# Mutational analysis of a nanobody designed against a Frankia CdiI-domain protein

The target is a CdiI immunity protein domain-containing protein from Frankia. Its site combines loops bearing hydrophobic and polar residues with acidic strand positions and charged helices.

Target sequence: MSRWTFRRDEDQNLEVTSPPLDRNTEAAVLDFLESDVGPYSPDIARYVRRWQRVRAGELDAALGNGTVQEIEGDRVLLESLYEQWESVYFTIAEFEELLDDYAAFLDSRRRPDAEG

Starting nanobody: EVQLLESGGGLVQPGGSLRLSCAASGFTIIDYVMSWVRQAPGKGPEWVSGILPHDDRTYYAASVKGRFTISRDNSKNTLYLQMNSLRAEDTAVYYCARKDYGNQSYGELPRGQGTLVTVSS

Modelled complex:
């Protein structure tokens, strides 16, 4: 069940088109996906492997260049490393849906044909 | 010019302790995620521990948690790894690494030349 939809604008900036998010949560998600996951299908695949190590208890957290993702109890804490937005909590299910839906978005992207 | 110089490695018996140091120059370590990464002979790089910029929080791989402690001294611009209760499987070259770039594998981060830790009975 997809909860997250995305698009890229004319400048190739990522946007979350669903669900509606407050400004802080939107900033957090976009920073996480752009800074610490990446724009291509191999990027999300590599991130998911790292996330599974966090889930298995092999790592305390996934540390990125701009964000940290760690499990606190039954929730995922997403934090800015540079105080660019206030920390956001997700349920584990919500966070993993974000990853799955982003992966599906990246897989569904095809170069447009030369004509419509 | 960014430089990272690791030291403190050596030969130690199982159960022993070592303290690794990483002297940084060309940047201020408190401004970055700093990590220790190790590479055992014939294996790929393995992230060991990390410390957040401007924050006391530290993170560990489960294989070392409770035995290793990452820290830094900002006045000396130096990162440390205190390693206690060492085991044969801790044998590796240890690198200090600065996290600069997006979703890169830990073996691709800017890092120093490494310091060898050998744990042998």

All structures and binding effects described here come from computational prediction, with none measured in the laboratory. Numbering is sequential along each chain rather than by an antibody scheme. Mutated residues belong to the binder, and their contact partners to the target. Each mutant is compared with the parent sequence, the best design so far, which is retained unless a replacement is stated.

## 1. Positions 57, 101 and 106

The first mutant has lysine in place of both Arg57 and Tyr101, and proline in place of Tyr106. Arg57 forms salt bridges with target Glu70 and Glu79, while the tyrosines only graze the target. Predicted affinity falls. No reliable complex emerges, so contacts cannot explain why.

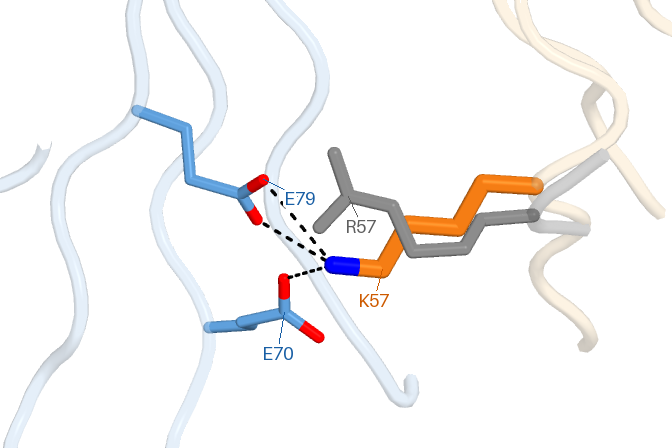
Lysine in place of Arg57 near target Glu70 and Glu79, with the old side chain gray, the new orange and target residues blue. Here and below, any dashes link polar atoms that lie close in one sampled model; some don't hold up in repeat predictions, and the text doesn't count them.

## 2. Position 99

Histidine stands in place of Lys99, a CDR3 residue resting on target Gly64 and Asn65, close to the similarly charged Arg50. Predicted affinity rises sharply, and this mutant becomes the parent sequence. His99 packs against Leu63 and Asn65 and hydrogen-bonds to Asn65 and the Gly64 backbone. The gain probably combines relief from charge repulsion with a better polar fit to this loop.

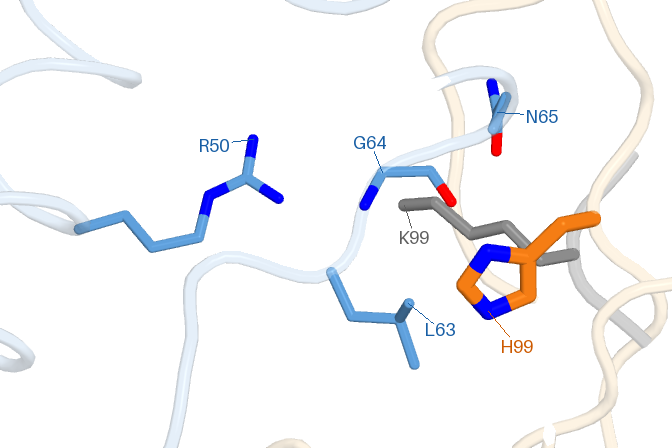
Histidine in place of Lys99, with target Arg50, Leu63, Gly64 and Asn65.

## 3. Positions 101, 102 and 106

This mutant carries tryptophan in place of Tyr101, asparagine in place of Gly102 and threonine in place of Tyr106. The tyrosines now hydrogen-bond to target Asp31 and Arg50, respectively; Gly102 makes little contact. The combination is predicted to be very harmful. Trp101 retains only Tyr82 and the other two scarcely engage, suggesting that CDR3 loses its grip.

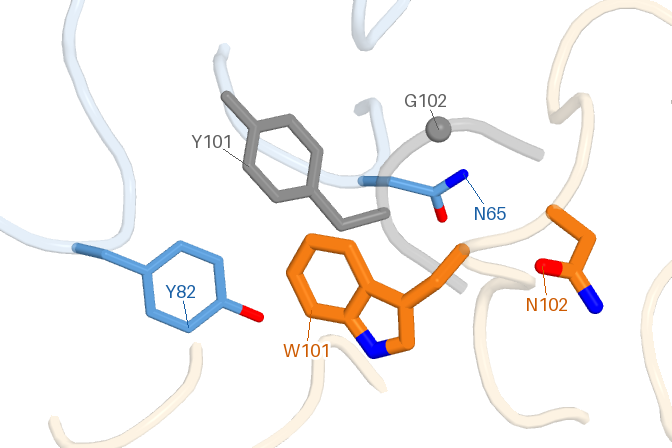
Trp101 and Asn102 near target Asn65 and Tyr82, with the parent overlaid on the mutant's pose.

## 4. Positions 33, 57 and 100

Alanine appears in place of Val33, glycine in place of Arg57 and asparagine in place of Asp100. Val33 contacts target Leu63, Leu81 and Tyr82, Arg57 pairs with Glu79, and the Asp100 backbone bonds to Asn65. Predicted binding weakens greatly, leaving no dependable pose. Removing the salt bridge may contribute.

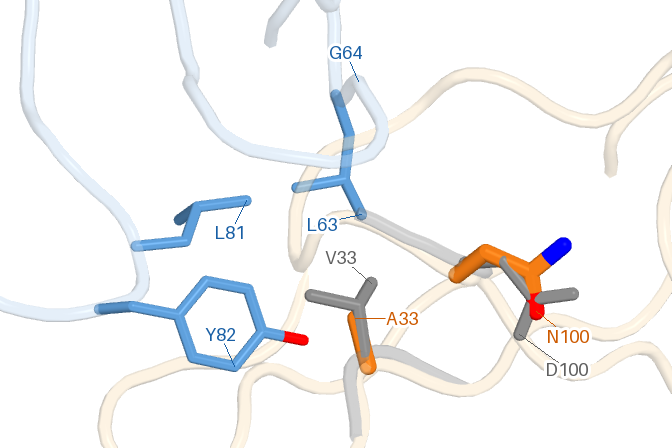
Ala33 and Asn100 overlaid on the parent's pose, with target Leu63, Leu81 and Tyr82.

## 5. Positions 33, 101 and 104

Alanine in place of Val33 now accompanies lysine in place of Tyr101 and histidine in place of Gln104. Val33 meets target Leu63 and Leu81, Tyr101 lies among Asp31, Tyr82 and Gln84, and Gln104 touches Val37 and Gly38. The set is predicted to be helpful and is carried forward. Lys101 forms a salt bridge with Asp31 and a hydrogen bond with Gln84, His104 bonds to the Glu34 backbone, and Ala33 keeps Leu63. The polar contacts plausibly help, although no mutation is isolated.

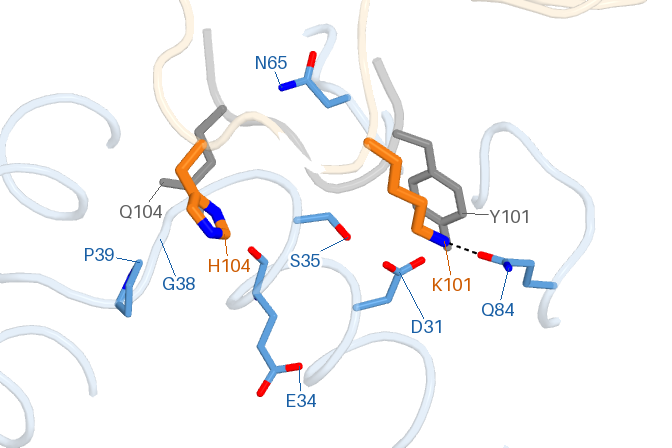
Lys101 and His104 with target Asp31, Glu34, Gly38, Pro39 and Gln84.

## 6. Positions 57, 59 and 106

The mutations are tyrosine in place of Arg57, isoleucine in place of Tyr59 and glycine in place of the now loosely engaged Tyr106. Arg57 pairs with target Glu79; Tyr59 covers Asp60, Ala61 and Val68 and hydrogen-bonds to Glu70. Predicted affinity falls steeply. Tyr57 bonds to Glu70 and Ile59 keeps some packing, apparently too little to replace the original polar contacts.

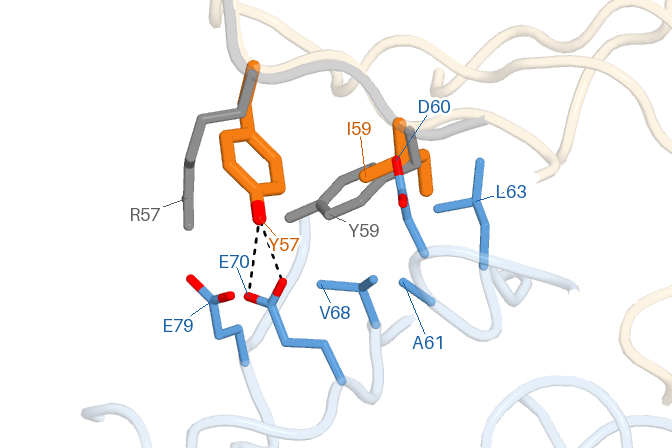
Tyr57 and Ile59 with target Asp60, Ala61, Glu70 and Glu79.

## 7. Positions 57, 101 and 104

Here lysine is in place of Arg57, proline in place of Lys101 and tyrosine in place of His104, whose respective partners include target Glu79, Asp31 and Glu34. The exchange is predicted to be harmless, without gain. Lys57 pairs with Glu70 and Glu79, Pro101 touches only Tyr82, and Tyr104 spreads over Ser35, Gly38, Pro39 and Asp43. Gains and losses may cancel.

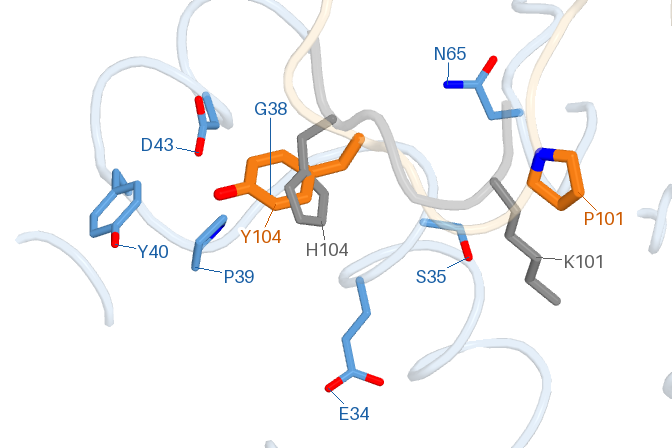
Pro101 and Tyr104 near target Ser35, Pro39, Asp43 and Asn65.

## 8. Position 31

Valine is introduced in place of binder Asp31, which just brushes target Tyr82. Predicted affinity is essentially unchanged. Valine makes equally little contact, suggesting a peripheral position.

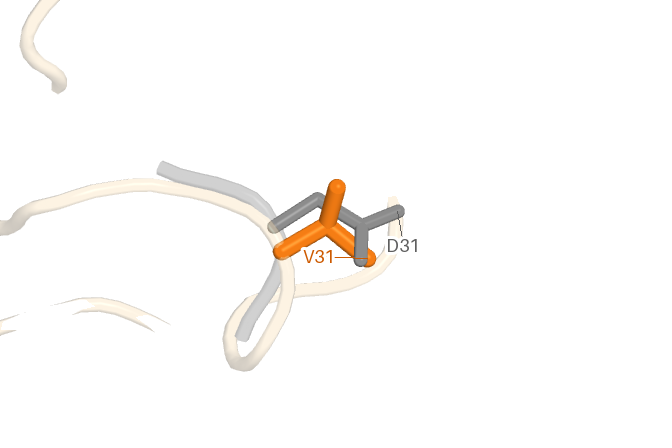
Valine in place of binder Asp31, with no target residue near enough to draw.

## 9. Positions 35, 59 and 103

This mutant has leucine in place of both binder Ser35 and Asn103, and glycine in place of Tyr59. Ser35 grazes target Leu63, the Asn103 backbone bonds to Asn65, and Tyr59 bonds to Glu70. The mutations are predicted to weaken binding severely, and the complex is uncertain. Losing the tyrosine ring is one plausible cause.

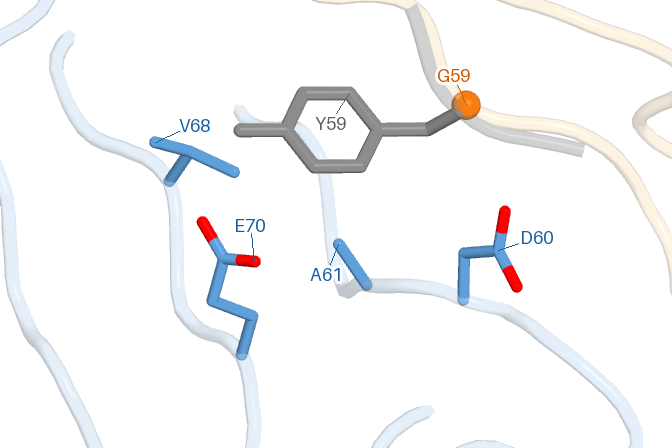
Gly59 overlaid on the parent's pose, with target Asp60, Ala61, Val68 and Glu70.

## 10. Positions 51, 53 and 59

CDR2 receives tryptophan in place of Ile51, isoleucine in place of Pro53 and arginine in place of Tyr59. Ile51 hardly reaches target Leu63, Pro53 rests on Leu81 and Tyr82, and Tyr59 engages Glu70. Predicted affinity falls markedly, with no trustworthy placement. The new side chains might distort CDR2.

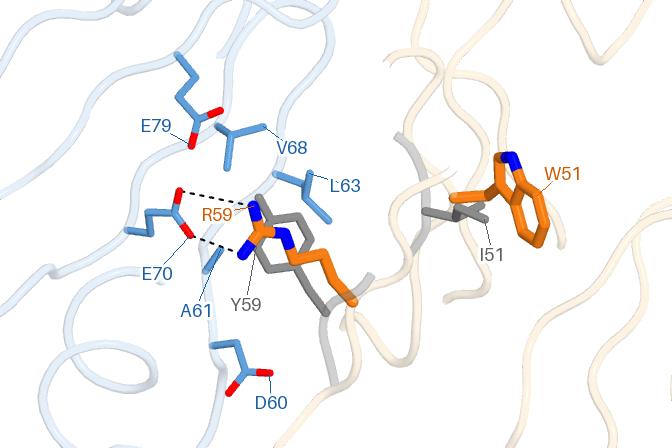
Trp51 and Arg59 with target Asp60, Leu63, Val68 and Glu70.

## 11. Positions 31, 57 and 101

Threonine enters in place of peripheral binder Asp31, tyrosine in place of Arg57 and asparagine in place of Lys101. The two basic residues pair with target Glu79 and Asp31. This set is predicted to be strongly harmful. No clear pose results, possibly because both salt bridges are removed together.

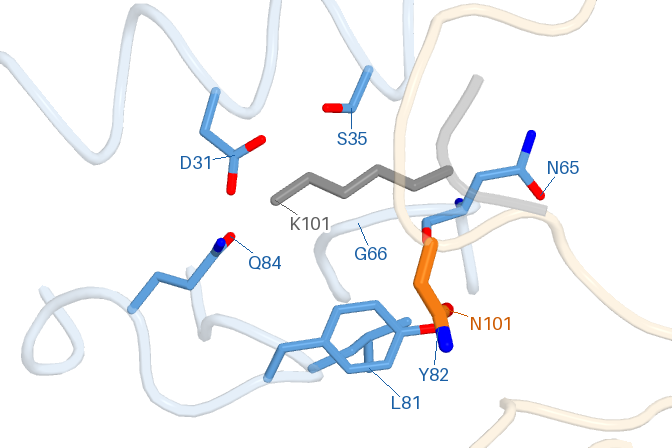
Asn101 overlaid on the parent's pose, with target Asp31, Tyr82 and Gln84.

## 12. Positions 105, 106 and 109

Aspartate is used in place of both Ser105 and Tyr106, and asparagine in place of Leu109. Tyr106 skims target Arg46, Arg50 and Leu63; the others lack steady contacts. Predicted affinity rises, and all three mutations join the parent sequence. Asp105 lies against Arg46, Asp106 forms a salt bridge with Arg50, and Asn109 hydrogen-bonds to Asn65. Acidic side chains probably complement this basic helix.

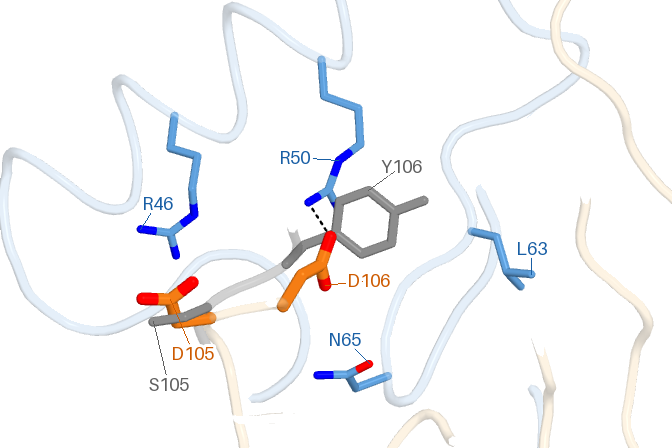
Asp105 and Asp106 with target Arg46, Arg50, Leu63 and Asn65.

## 13. Position 52

Valine sits in place of Leu52, which lightly contacts target Leu63 and Leu81. The mutation is predicted to be neutral. Val52 packs against Leu81, so either aliphatic residue seems adequate.

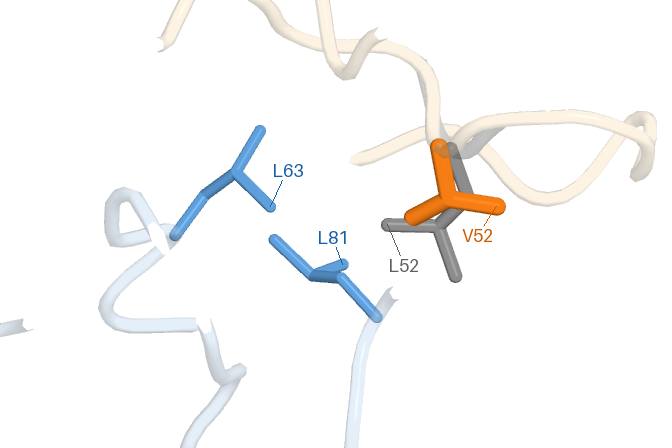
Valine in place of Leu52, with target Leu63 and Leu81.

## 14. Positions 101, 104 and 105

The mutant bears proline in place of Lys101, tyrosine in place of His104 and asparagine in place of Asp105. Lys101 pairs with target Asp31, and the other two contact Arg46. Predicted binding holds steady. Pro101 keeps only Tyr82 and Asn105 scarcely engages, but Tyr104 covers Val37, Gly38, Pro39 and Asp43, perhaps compensating.

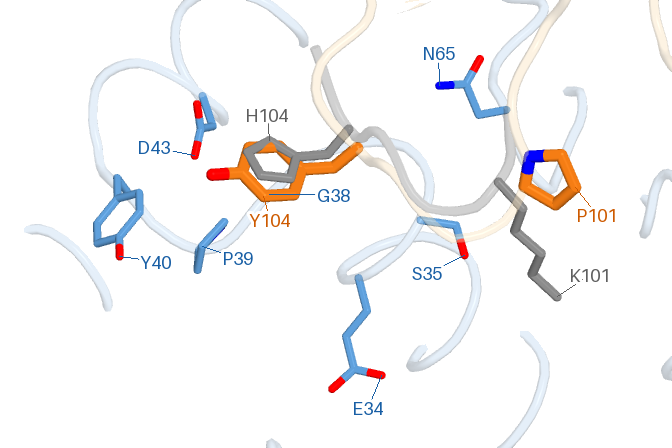
Pro101 and Tyr104 with target Gly38, Pro39, Asp43 and Asn65.

## 15. Position 99

Aspartate is tested in place of His99, which contacts target Leu63, Gly64 and Asn65. This mutation is predicted to be very harmful. Asp99 touches Asn65 and bonds to Tyr82, but histidine's hydrogen bonds disappear, as does binder Lys101's salt bridge. Removing positive charge thus seems insufficient; the ring probably also positions CDR3.

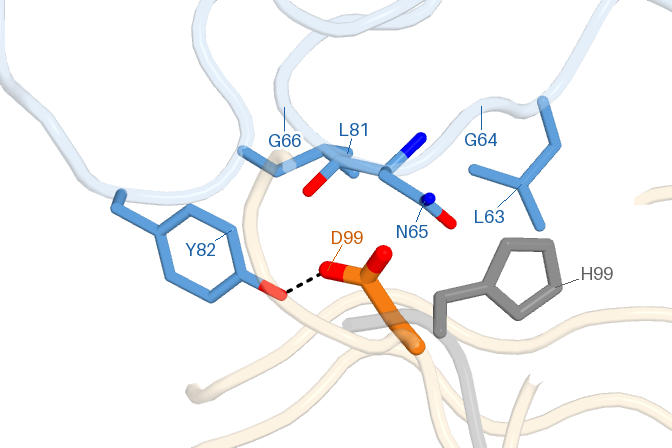
Aspartate in place of His99, with target Leu63, Gly64, Asn65 and Tyr82.

## 16. Positions 101, 105 and 106

Tyrosine is set in place of Lys101, asparagine in place of Asp105 and phenylalanine in place of Asp106, which face target Asp31, Arg46 and Arg50, respectively. Predicted affinity hardly moves. Asn105 disengages, but Tyr101 hydrogen-bonds to Asp31 and Gln84, and Phe106 lies against Arg50, Gly64 and Asn65. These contacts apparently substitute for charge pairing.

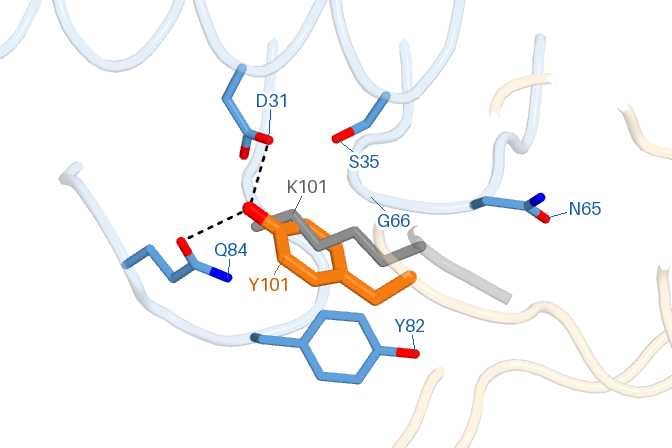
Tyrosine in place of Lys101, with target Asp31, Tyr82 and Gln84.

## 17. Positions 57, 101 and 106

This mutant combines tyrosine in place of Arg57, asparagine in place of Lys101 and tryptophan in place of Asp106. The originals form salt bridges with target Glu79, Asp31 and Arg50. Predicted binding weakens substantially. Tyr57 grazes Glu70, Asn101 touches Tyr82, and Trp106 meets Arg50 and Gly64, probably insufficient recompense for the lost pairs.

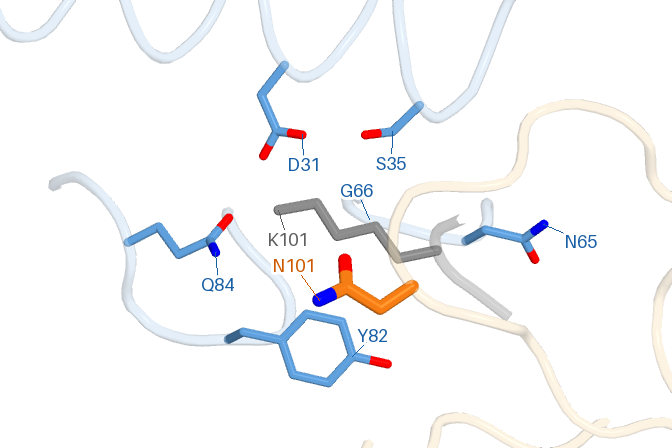
Asparagine in place of Lys101, with target Asp31, Tyr82 and Gln84.

## 18. Position 104

Tyrosine alone goes in place of His104, which contacts target Gly38, Pro39 and Arg46. It is predicted to be harmless but no improvement. Tyr104 adds Ser35 and Asp43 while binder Lys101 loses its salt bridge, possibly an even trade.

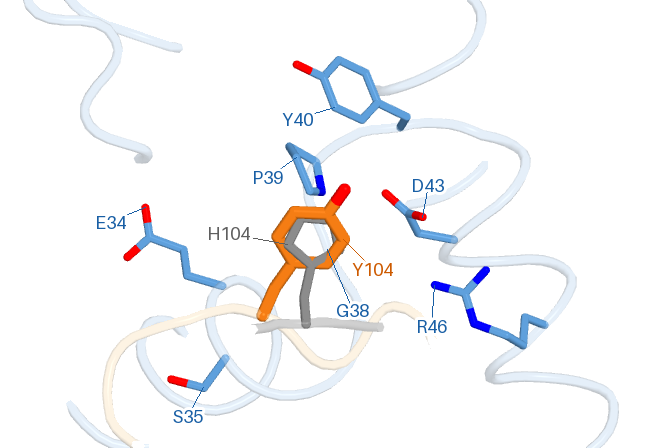
Tyrosine in place of His104, with target Ser35, Gly38, Pro39 and Asp43.

## 19. Positions 33, 53 and 105

Leucine comes in place of the lightly engaged Ala33, alanine in place of Pro53 and glycine in place of Asp105. Pro53 rests on target Leu81 and Tyr82, and Asp105 on Arg46. Predicted affinity falls sharply. Leu33 reaches Leu63 and Leu81, but Ala53 and Gly105 largely lose contact, which may outweigh that packing.

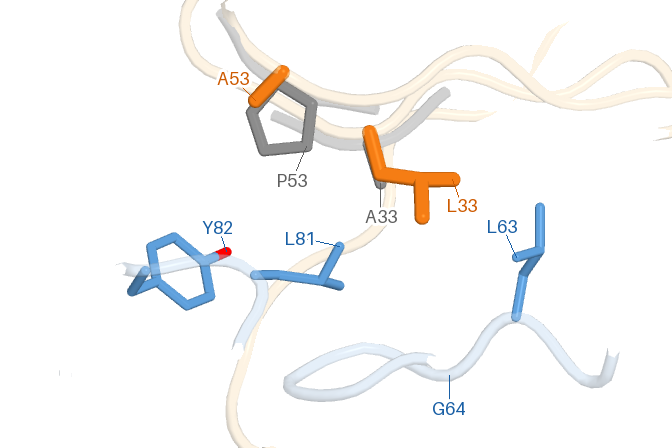
Leu33 and Ala53 with target Leu63, Gly64, Leu81 and Tyr82.

## What the target favors

The best design is mutant 12, predicted to bind far better than the start through a confidently modelled interface. It carries Ala33, His99, Lys101, His104, Asp105, Asp106 and Asn109.

Final sequence: EVQLLESGGGLVQPGGSLRLSCAASGFTIIDYAMSWVRQAPGKGPEWVSGILPHDDRTYYAASVKGRFTISRDNSKNTLYLQMNSLRAEDTAVYYCARHDKGNHDDGENPRGQGTLVTVSS

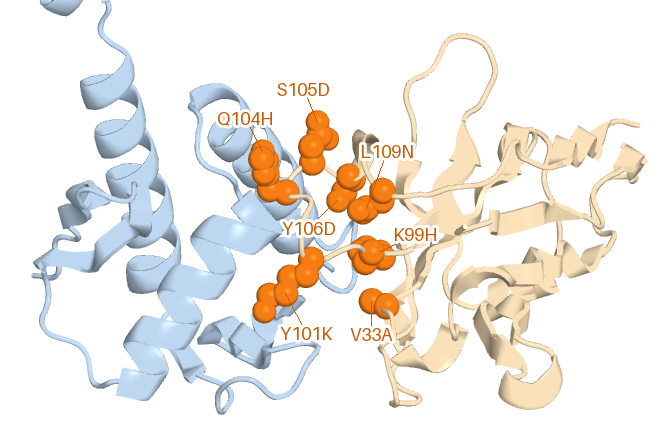
The final complex, with the target pale blue, the binder pale orange and mutated side chains as orange spheres.

The predictions most clearly favor histidine at binder position 99, against target Leu63 to Asn65, over lysine or aspartate. Combined mutations suggest keeping Pro53 against target Leu81 and Tyr82, Tyr59 against Glu70, and a basic residue at 57 near Glu79.

CDR3 otherwise allows alternatives: lysine or tyrosine at 101 toward target Asp31, or proline alongside Tyr104; histidine or tyrosine at 104; and aspartate or phenylalanine at 106 against target Arg50. Binder positions 31 and 52 tolerate valine without benefit. The predictions disfavor combinations that strip CDR2 of its contacts, or that remove several salt bridges without supplying comparable interactions.